The target was the KH type-2 domain-containing protein from unclassified Candidatus Pelagibacter.

Target sequence: MSKSKFFAEITREAIFRFTNQEIPYQTNVITQKVIRTKSVKIYQNLVVKNKNQQRIIIGKSGKMLKLIGQYSRKQLEEILKSKVHLFLNVIVGN

Starting nanobody binder, numbered sequentially along the chain: DVQLQASGGGSVQAGGSLRLSCVASQNNLSEYALGWYRQVPGSQRERVALIFDDTTDYAGSVEGRFTISRDNAKNSIYLQMNNLKPEDSAVYYCRALRGGIYWGQGTQVTVSS

Backbone model:
């Protein structure tokens, strides 16, 4: 498994743990860019089926997305033994 | 792992309030994503409230009525439930998440009309 796919699976697991029903199975996580300096910057797109699912993953005032990102970042930091900056964008796709 | 013990359930009339408590076996609760879930017989457990760091999220059906909080010194999380409705009747479970999932035993909440 590539490092890009591994990082995406960590975030996909966070989505699974914080959402329910069909959301985890219908969301694709794609690592777009990784920049490694003293810290690791990881950019990911969360591709959802429709705008309703986008609203659910973002949550009221962005709170659900913040929970997902905070948890995923923490898991990535533990695995990578480095400070991680995780940037998530939720887009509607196929 | 972490063992969780939930308490504070009971019977109350609609419009009333209850406070649920969940005590963890270990003092590292701040490292976990924590939450309250509920279940009626024959249904899946549904998310009620989540907290990680200082960020919270609530199910729409309880927004504005329920409040999740954490007291790391007491190794506990709480769910303050106000303006209770019969639809809130369920077994409530606390959950701790850090890689693995850890559930408490349920506590019954029954709201009569």
């Amino acid at each position: 498994m590539s490092k890009s796919k591994f990082f995406a699976e960590i975030t996909r697991e966070a989505i699974f743990r914080f959402t329910n029903q069909e959301i985890p199975y219908q969301t694709n996580v794609i690592t777009q860019k990784v920049i490694r300096t003293k810290s690791v910057k990881i950019y990911q797109n969360l591709v959802v089926k429709n705008k309703n699912q986008q609203r659910i993953i973002i949550g009221k005032s962005g709170k659900m997305l913040k929970l997902i990102g905070q948890y995923s970042r923490k898991q990535l930091e533990e695995i990578l033994k480095s400070k991680v900056h995780l940037f998530l964008n939720v887009i509607v796709g196929n | 792992d972490v063992q969780l013990q939930a308490s504070g359930g009971g019977s109350v009339q609609a419009g009333g309030s209850l406070r649920l408590s969940c005590v963890a076996s270990q003092n590292n609760l701040s490292e976990y994503a924590l939450g309250w879930y509920r279940q009626v017989p024959g249904s899946q457990r549904e998310r009620v409230a989540l907290i990680f760091d200082d960020t919270t999220d609530y199910a729409g059906s309880v927004e504005g009525r329920f409040t999740i909080s954490r007291d790391n010194a007491k190794n506990s999380i709480y769910l303050q439930m106000n303006n209770l409705k019969p639809e809130d009747s369920a077994v409530y479970y606390c959950r701790a998440l850090r890689g693995g999932i850890y559930w408490g035993q349920g506590t019954q909440v029954t709201v009569s009309s």

All structures and effects on binding were computed predictions, not measurements.

The first mutant combined L50V, D57R and G99V. The predicted verdict was far worse binding than the starting design, which served as the reference. Binder Leu50 had rested against target Phe18 and Leu67, Asp57 against target Met64 and Leu67, and the Gly99 backbone had hydrogen-bonded to target Tyr71. The mutant could not be placed reliably on the target, and no single change could be blamed.

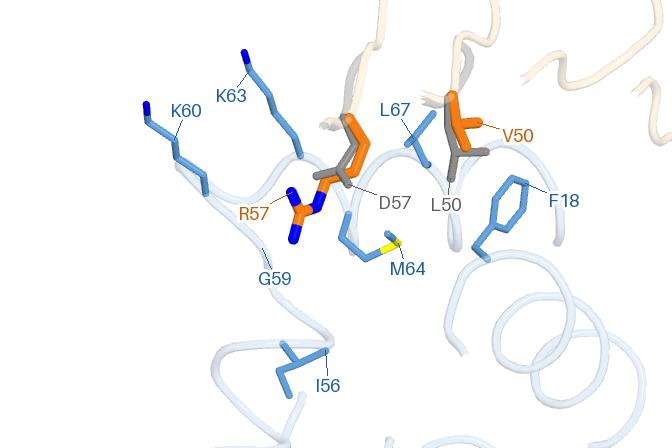
D57R and L50V are overlaid on the reference pose near target Phe18, Met64 and Leu67, with old side chains gray, new ones orange and target residues blue. Each close-up shows one of several predicted models, with close polar atoms joined by dashes; only those that persist from model to model count as bonds in the text.

The L97Q mutant was dropped, as it was predicted to bind far worse. Leu97, in the binder's CDR3 loop, had nestled against target Arg17, Phe18 and Tyr71. Glutamine gave no dependable complex, probably because a polar amide was a poor substitute for hydrocarbon beside aromatic rings.

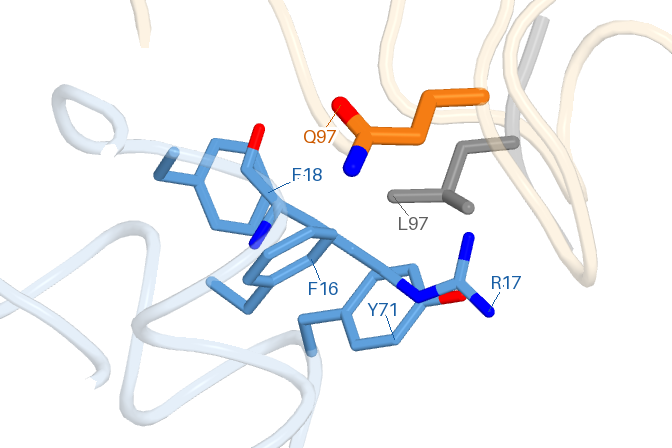
L97Q is shown among target Arg17, Phe18 and Tyr71.

With T55Y, predicted binding weakened sharply. Thr55, in the binder's CDR2 loop, had lain against Lys63, Lys66 and Leu67 of a target helix and hydrogen-bonded to its Gln70. The mutant's position was uncertain, but a site so close to the helix may have had no room for a ring.

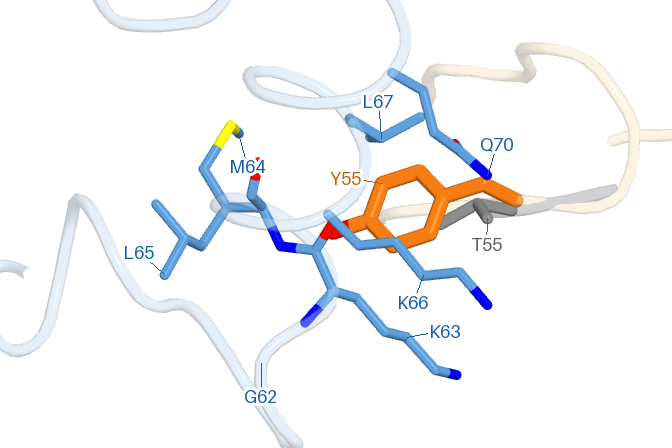
T55Y is overlaid on the reference pose beside target Lys63, Lys66, Leu67 and Gln70.

Together, F52R, T55H and D57S produced far looser modelled binding than the reference. The binder's Phe52 had covered target Gln70, Tyr71 and Lys74, while its Thr55 and Asp57 had met the same helix around target Leu67. No clear binding mode remained. An arginine near target Lys74 might have been repelled, although the changes could not be separated.

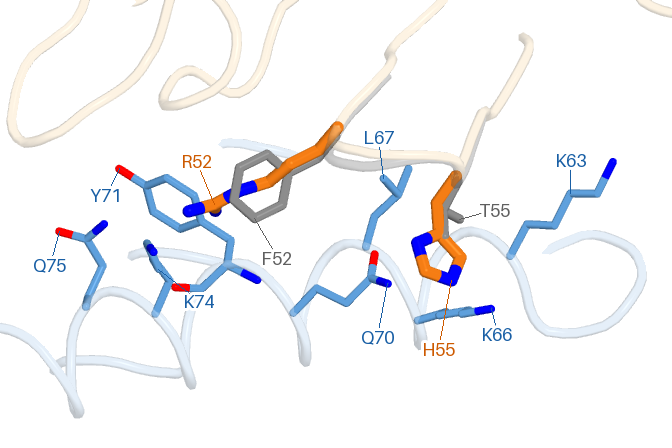
F52R and T55H are overlaid on the reference pose near target Leu67, Gln70, Tyr71 and Lys74.

For R98P, the computed verdict was much worse binding. Binder Arg98 had formed a salt bridge with target Glu78, and the mutant had no well-defined placement. Proline both removes the charge and restricts the backbone, so it may also have distorted CDR3 next to the binder's Leu97.

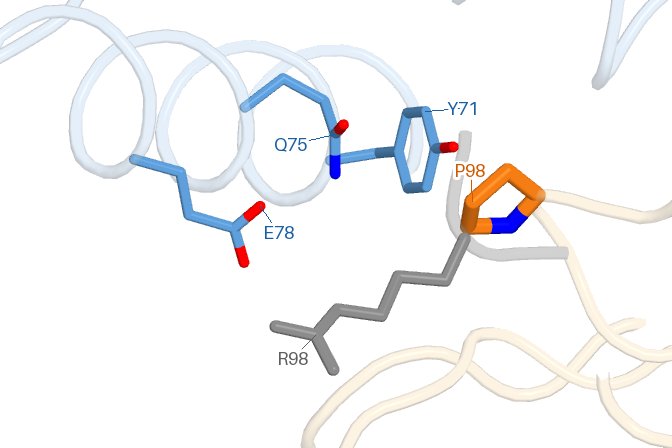
R98P is overlaid on the reference pose near target Tyr71, Gln75 and Glu78.

The F52W mutant was discarded, with far weaker predicted binding. Tryptophan preserved the aromatic character with which binder Phe52 had met target Gln70, Tyr71 and Lys74, yet no trustworthy complex emerged. Its larger, fused ring system probably fitted poorly against the helix.

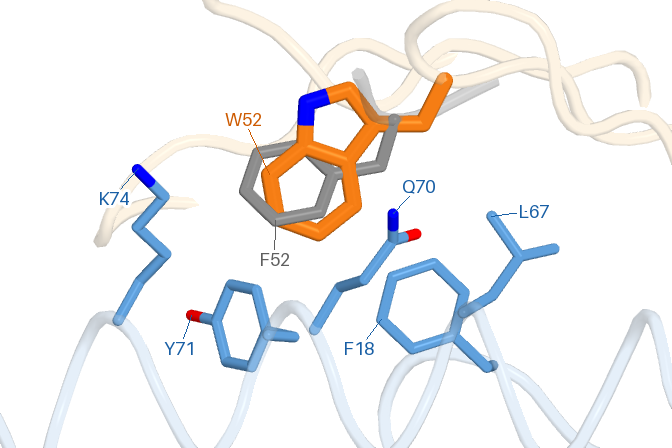
F52W is shown beside target Gln70, Tyr71 and Lys74.

With T55W, modelled binding fell steeply. Binder Thr55 had fitted against target Lys63, Lys66 and Leu67, whereas tryptophan left the docking unresolved. Like tyrosine, it may have been too bulky, and it also removed the threonine hydroxyl from beside target Gln70.

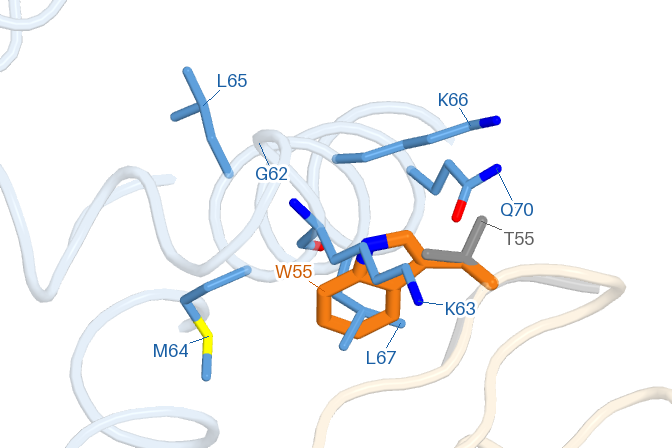
T55W is overlaid on the reference pose beside target Lys63, Lys66, Leu67 and Gln70.

Compared with the reference, F52Y produced about equivalent predicted binding and was not carried forward. Binder Tyr52 still lay against target Gln70 and Tyr71, though the contact with target Lys74 was lost. The contrast with tryptophan suggested that the site suited a six-membered ring and tolerated an added hydroxyl.

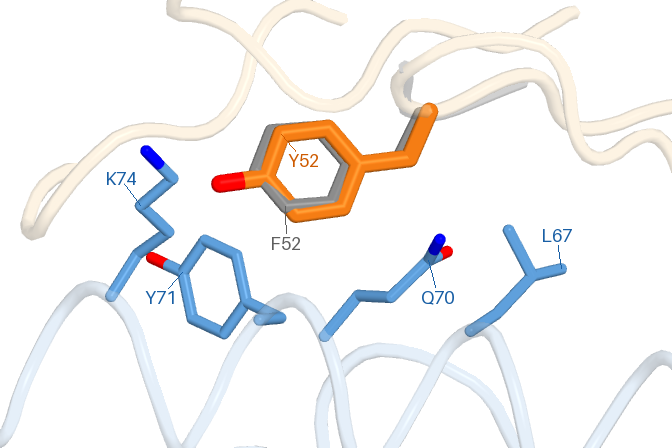
F52Y is shown beside target Gln70, Tyr71 and Lys74.

For L50E, F52V and T55R together, the predicted verdict was far worse binding. The original residues had spanned target Phe18 and the helix face from Lys63 to Lys74, and the mutant's contacts could not be assigned. A carboxylate on a hydrophobic patch, a lost ring and a positive charge near target lysines were all plausible causes.

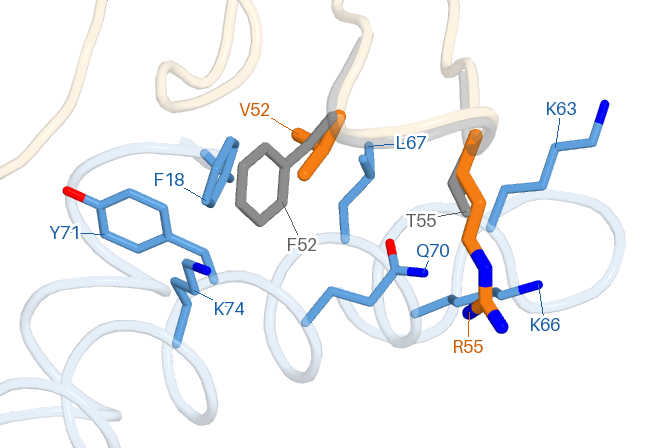
T55R and F52V are overlaid on the reference pose near target Lys66, Leu67, Gln70 and Tyr71.

The D57I mutant was rejected, being predicted to bind far worse. Binder Asp57 had touched target Met64 and Leu67, but isoleucine yielded no reliable arrangement. Those hydrophobic neighbours might have been expected to welcome it, so the contacts did not explain the result.

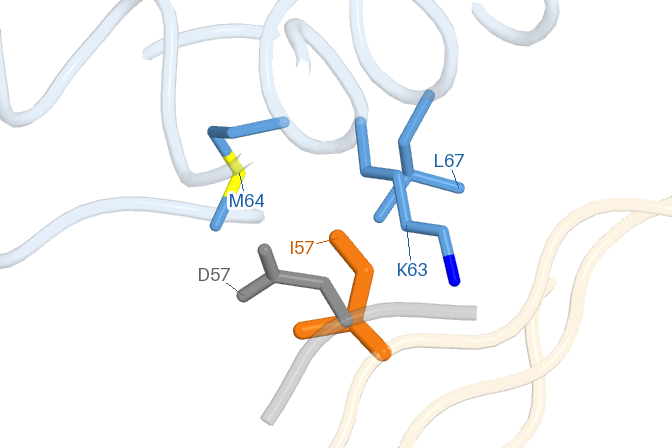
D57I is shown near target Lys63, Met64 and Leu67.

With L29I, predicted binding improved, and this mutant became the reference. Neither leucine nor isoleucine at this position in the binder's CDR1 made a persistent contact with the target. The interface therefore offered no explanation, although an indirect effect on loop shape was possible.

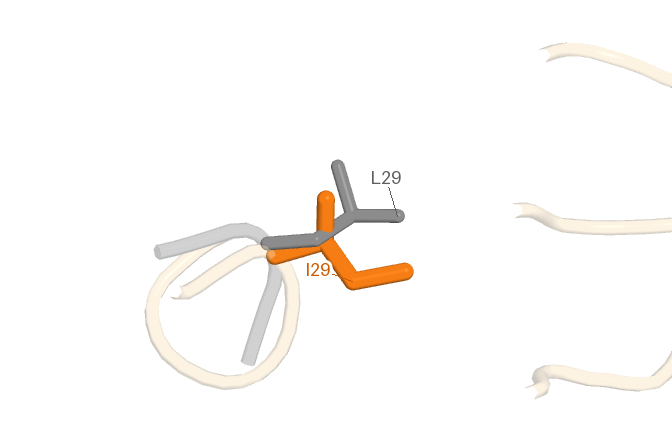
L29I is shown with no target residue near enough to be drawn.

Compared with the new reference, I51V, T55Y and D57F produced far looser computed binding. Binder Ile51 had only grazed target Leu67, which the binder's Thr55 and Asp57 had met more fully. The mutant could not be docked with confidence. T55Y was a likely contributor, having been damaging alone in the starting design.

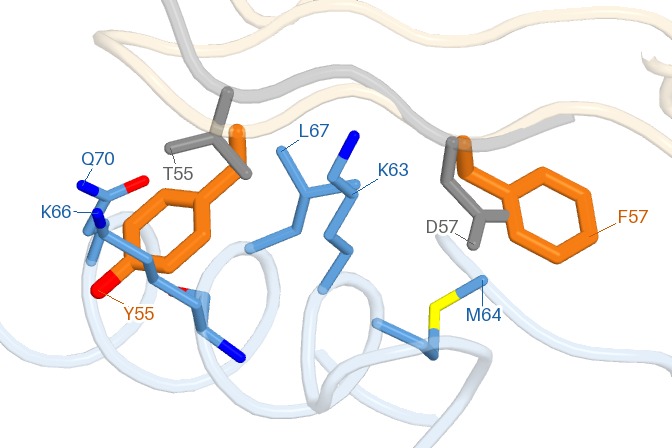
T55Y and D57F are overlaid on the reference pose near target Met64, Lys66, Leu67 and Gln70.

For D53E, the predicted verdict was improved binding, and the change joined L29I in the reference. Asp53, in the binder's CDR2, had scarcely reached target Gln70 and Arg73. Glu53 lay against that glutamine, hydrogen-bonded to it and formed a salt bridge with the arginine. Binder Asp54 also gained a salt bridge to target Lys66 and a hydrogen bond to target Gln70. The extra methylene apparently brought the same charge within reach of its partners.

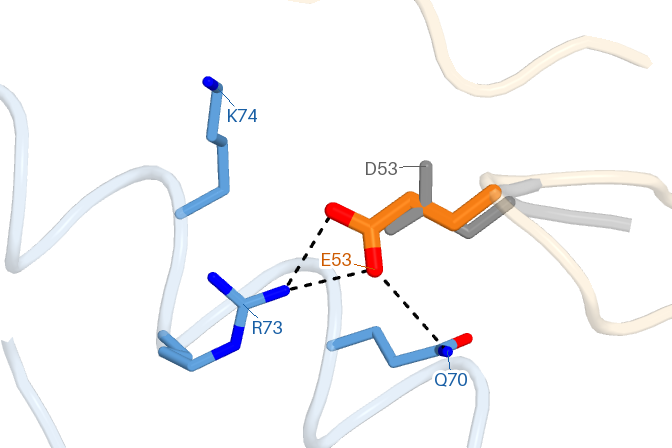
D53E is shown with target Gln70, Arg73 and Lys74.

The G99L mutant was dropped because it was predicted to bind worse. The backbone of binder Gly99 had hydrogen-bonded to target Tyr71, whereas leucine merely brushed target Arg17, Tyr71 and Gln75. Packing was also lost between binder Glu53 and target Gln70, and between binder Thr55 and target Lys63. Glycine may have allowed a loop conformation that leucine could not easily adopt.

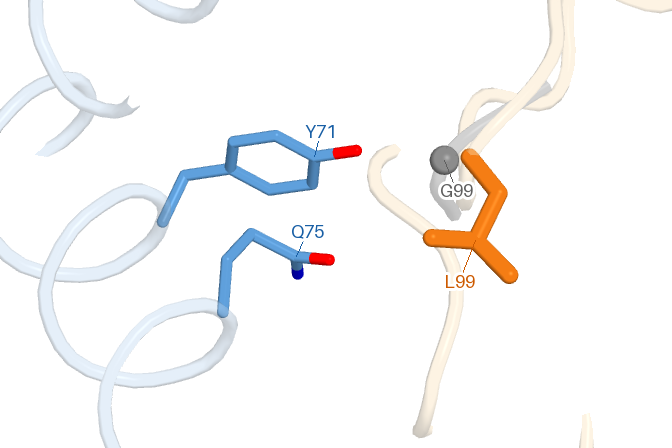
G99L is shown near target Tyr71 and Gln75.

With A33F, L50Y and D57W, predicted binding improved, and all three entered the reference. In the binder's CDR1, Phe33 kept alanine's contacts with target Phe18 and Tyr71 and extended to target Leu67, Gln70 and Lys74. Binder Tyr50 added target Met64 to Phe18 and Leu67, while binder Trp57 met target Met64 where aspartate had most recently touched only Leu67.

Nearby, the binder's framework Arg47 left target Met64 to touch Thr19 and hydrogen-bond to the Phe18 backbone. Binder Phe52 lost its packing with target Tyr71, as did binder Glu53 with target Gln70. The larger rings probably covered the hydrophobic patch more completely, but the credit belonged to the set.

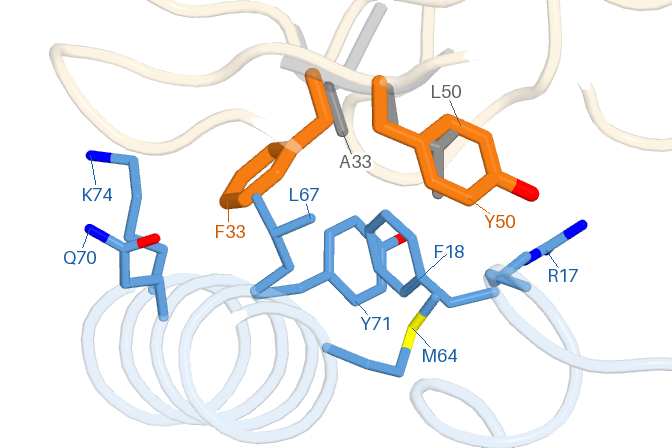
A33F and L50Y are shown against target Phe18, Met64, Leu67 and Tyr71.

Relative to this reference, R95K produced far looser predicted binding. Arg95, in the binder's CDR3, had hydrogen-bonded to the backbone of target Arg17. Lysine kept the charge but gave no dependable complex, suggesting that the reach and hydrogen-bonding geometry of the guanidinium group mattered.

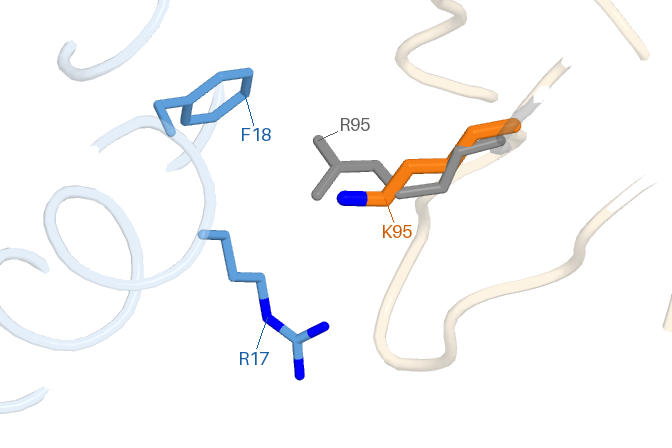
R95K is shown beside target Arg17 and Phe18.

For F33I, the computed verdict was much worse binding. Binder Phe33 had sat among target Phe18, Leu67, Gln70, Tyr71 and Lys74, and isoleucine left the placement uncertain. Since the smaller alanine had been tolerated in earlier designs, lost bulk was perhaps not the whole cause, and isoleucine's branched shape may have fitted badly.

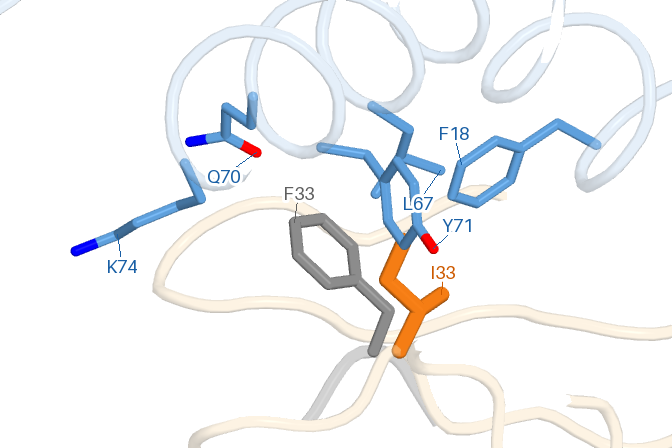
F33I is shown among target Phe18, Leu67, Gln70, Tyr71 and Lys74.

The mutant carrying L97F, R98S and I101V was set aside, with far weaker predicted binding. Binder Phe97 still met target Arg17, Phe18 and Tyr71, and binder Val101 still met target Arg17. The binder's Arg98 had by then only skimmed target Tyr71 and Glu78. Its replacement, serine, made a backbone hydrogen bond to that tyrosine, while binder Gly99 lost its own. Binder Tyr50 gained a hydrogen bond to the target Phe18 backbone, but binder Arg95 came close to target Arg17. Repulsion between these arginines may have contributed, though no change was isolated.

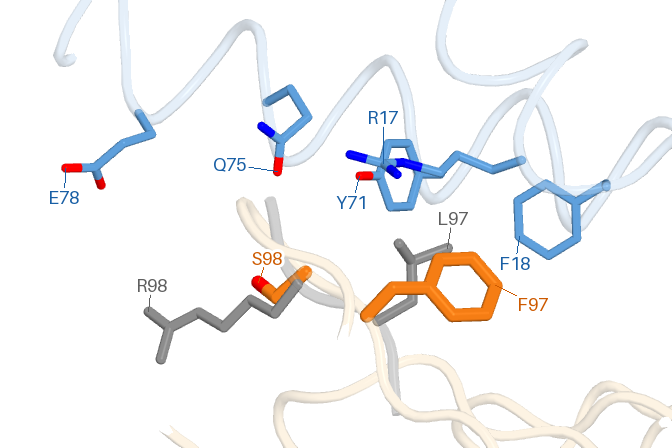
L97F and R98S are shown near target Arg17, Phe18, Tyr71 and Glu78.

The best design overall carried L29I, A33F, L50Y, D53E and D57W. It had a confidently modelled interface and was predicted to bind far better than the starting nanobody.

Final sequence: DVQLQASGGGSVQAGGSLRLSCVASQNNISEYFLGWYRQVPGSQRERVAYIFEDTTWYAGSVEGRFTISRDNAKNSIYLQMNNLKPEDSAVYYCRALRGGIYWGQGTQVTVSS

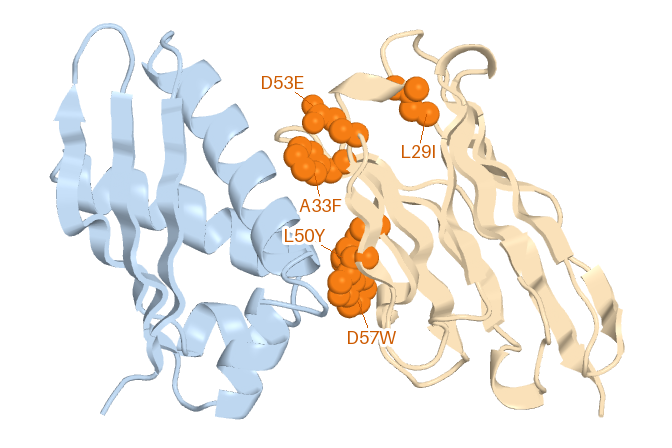
The whole final complex is shown with the target pale blue, the binder pale orange and side chains that differ from the start as orange spheres.

The predictions favored a binder that covered target Phe18, Met64, Leu67 and Tyr71 with aromatic and hydrophobic side chains. In the binder, these were Phe33, Tyr50 and Trp57, introduced as a set, together with Leu97, while a six-membered ring at position 52 lay against the adjoining helix surface. Around this core, the predictions favored polar groups with suitable reach: glutamate at binder position 53, which reached target Gln70 and Arg73 when introduced, Arg95 for the target Arg17 backbone, and Gly99 for a backbone bond to target Tyr71. Binder Ile29 helped without steady contact. The framework also took part, with binder Arg47 at target Phe18 and Thr19 and binder Glu63 paired with target Lys60, although neither was varied.

The predictions disfavored large rings at binder position 55, tryptophan at 52, isoleucine at 33 or 57, glutamine at 97, proline at 98, leucine at 99 and lysine at 95. On this surface, matching hydrophobicity or charge appeared to be insufficient unless the side chain's shape and length also fitted.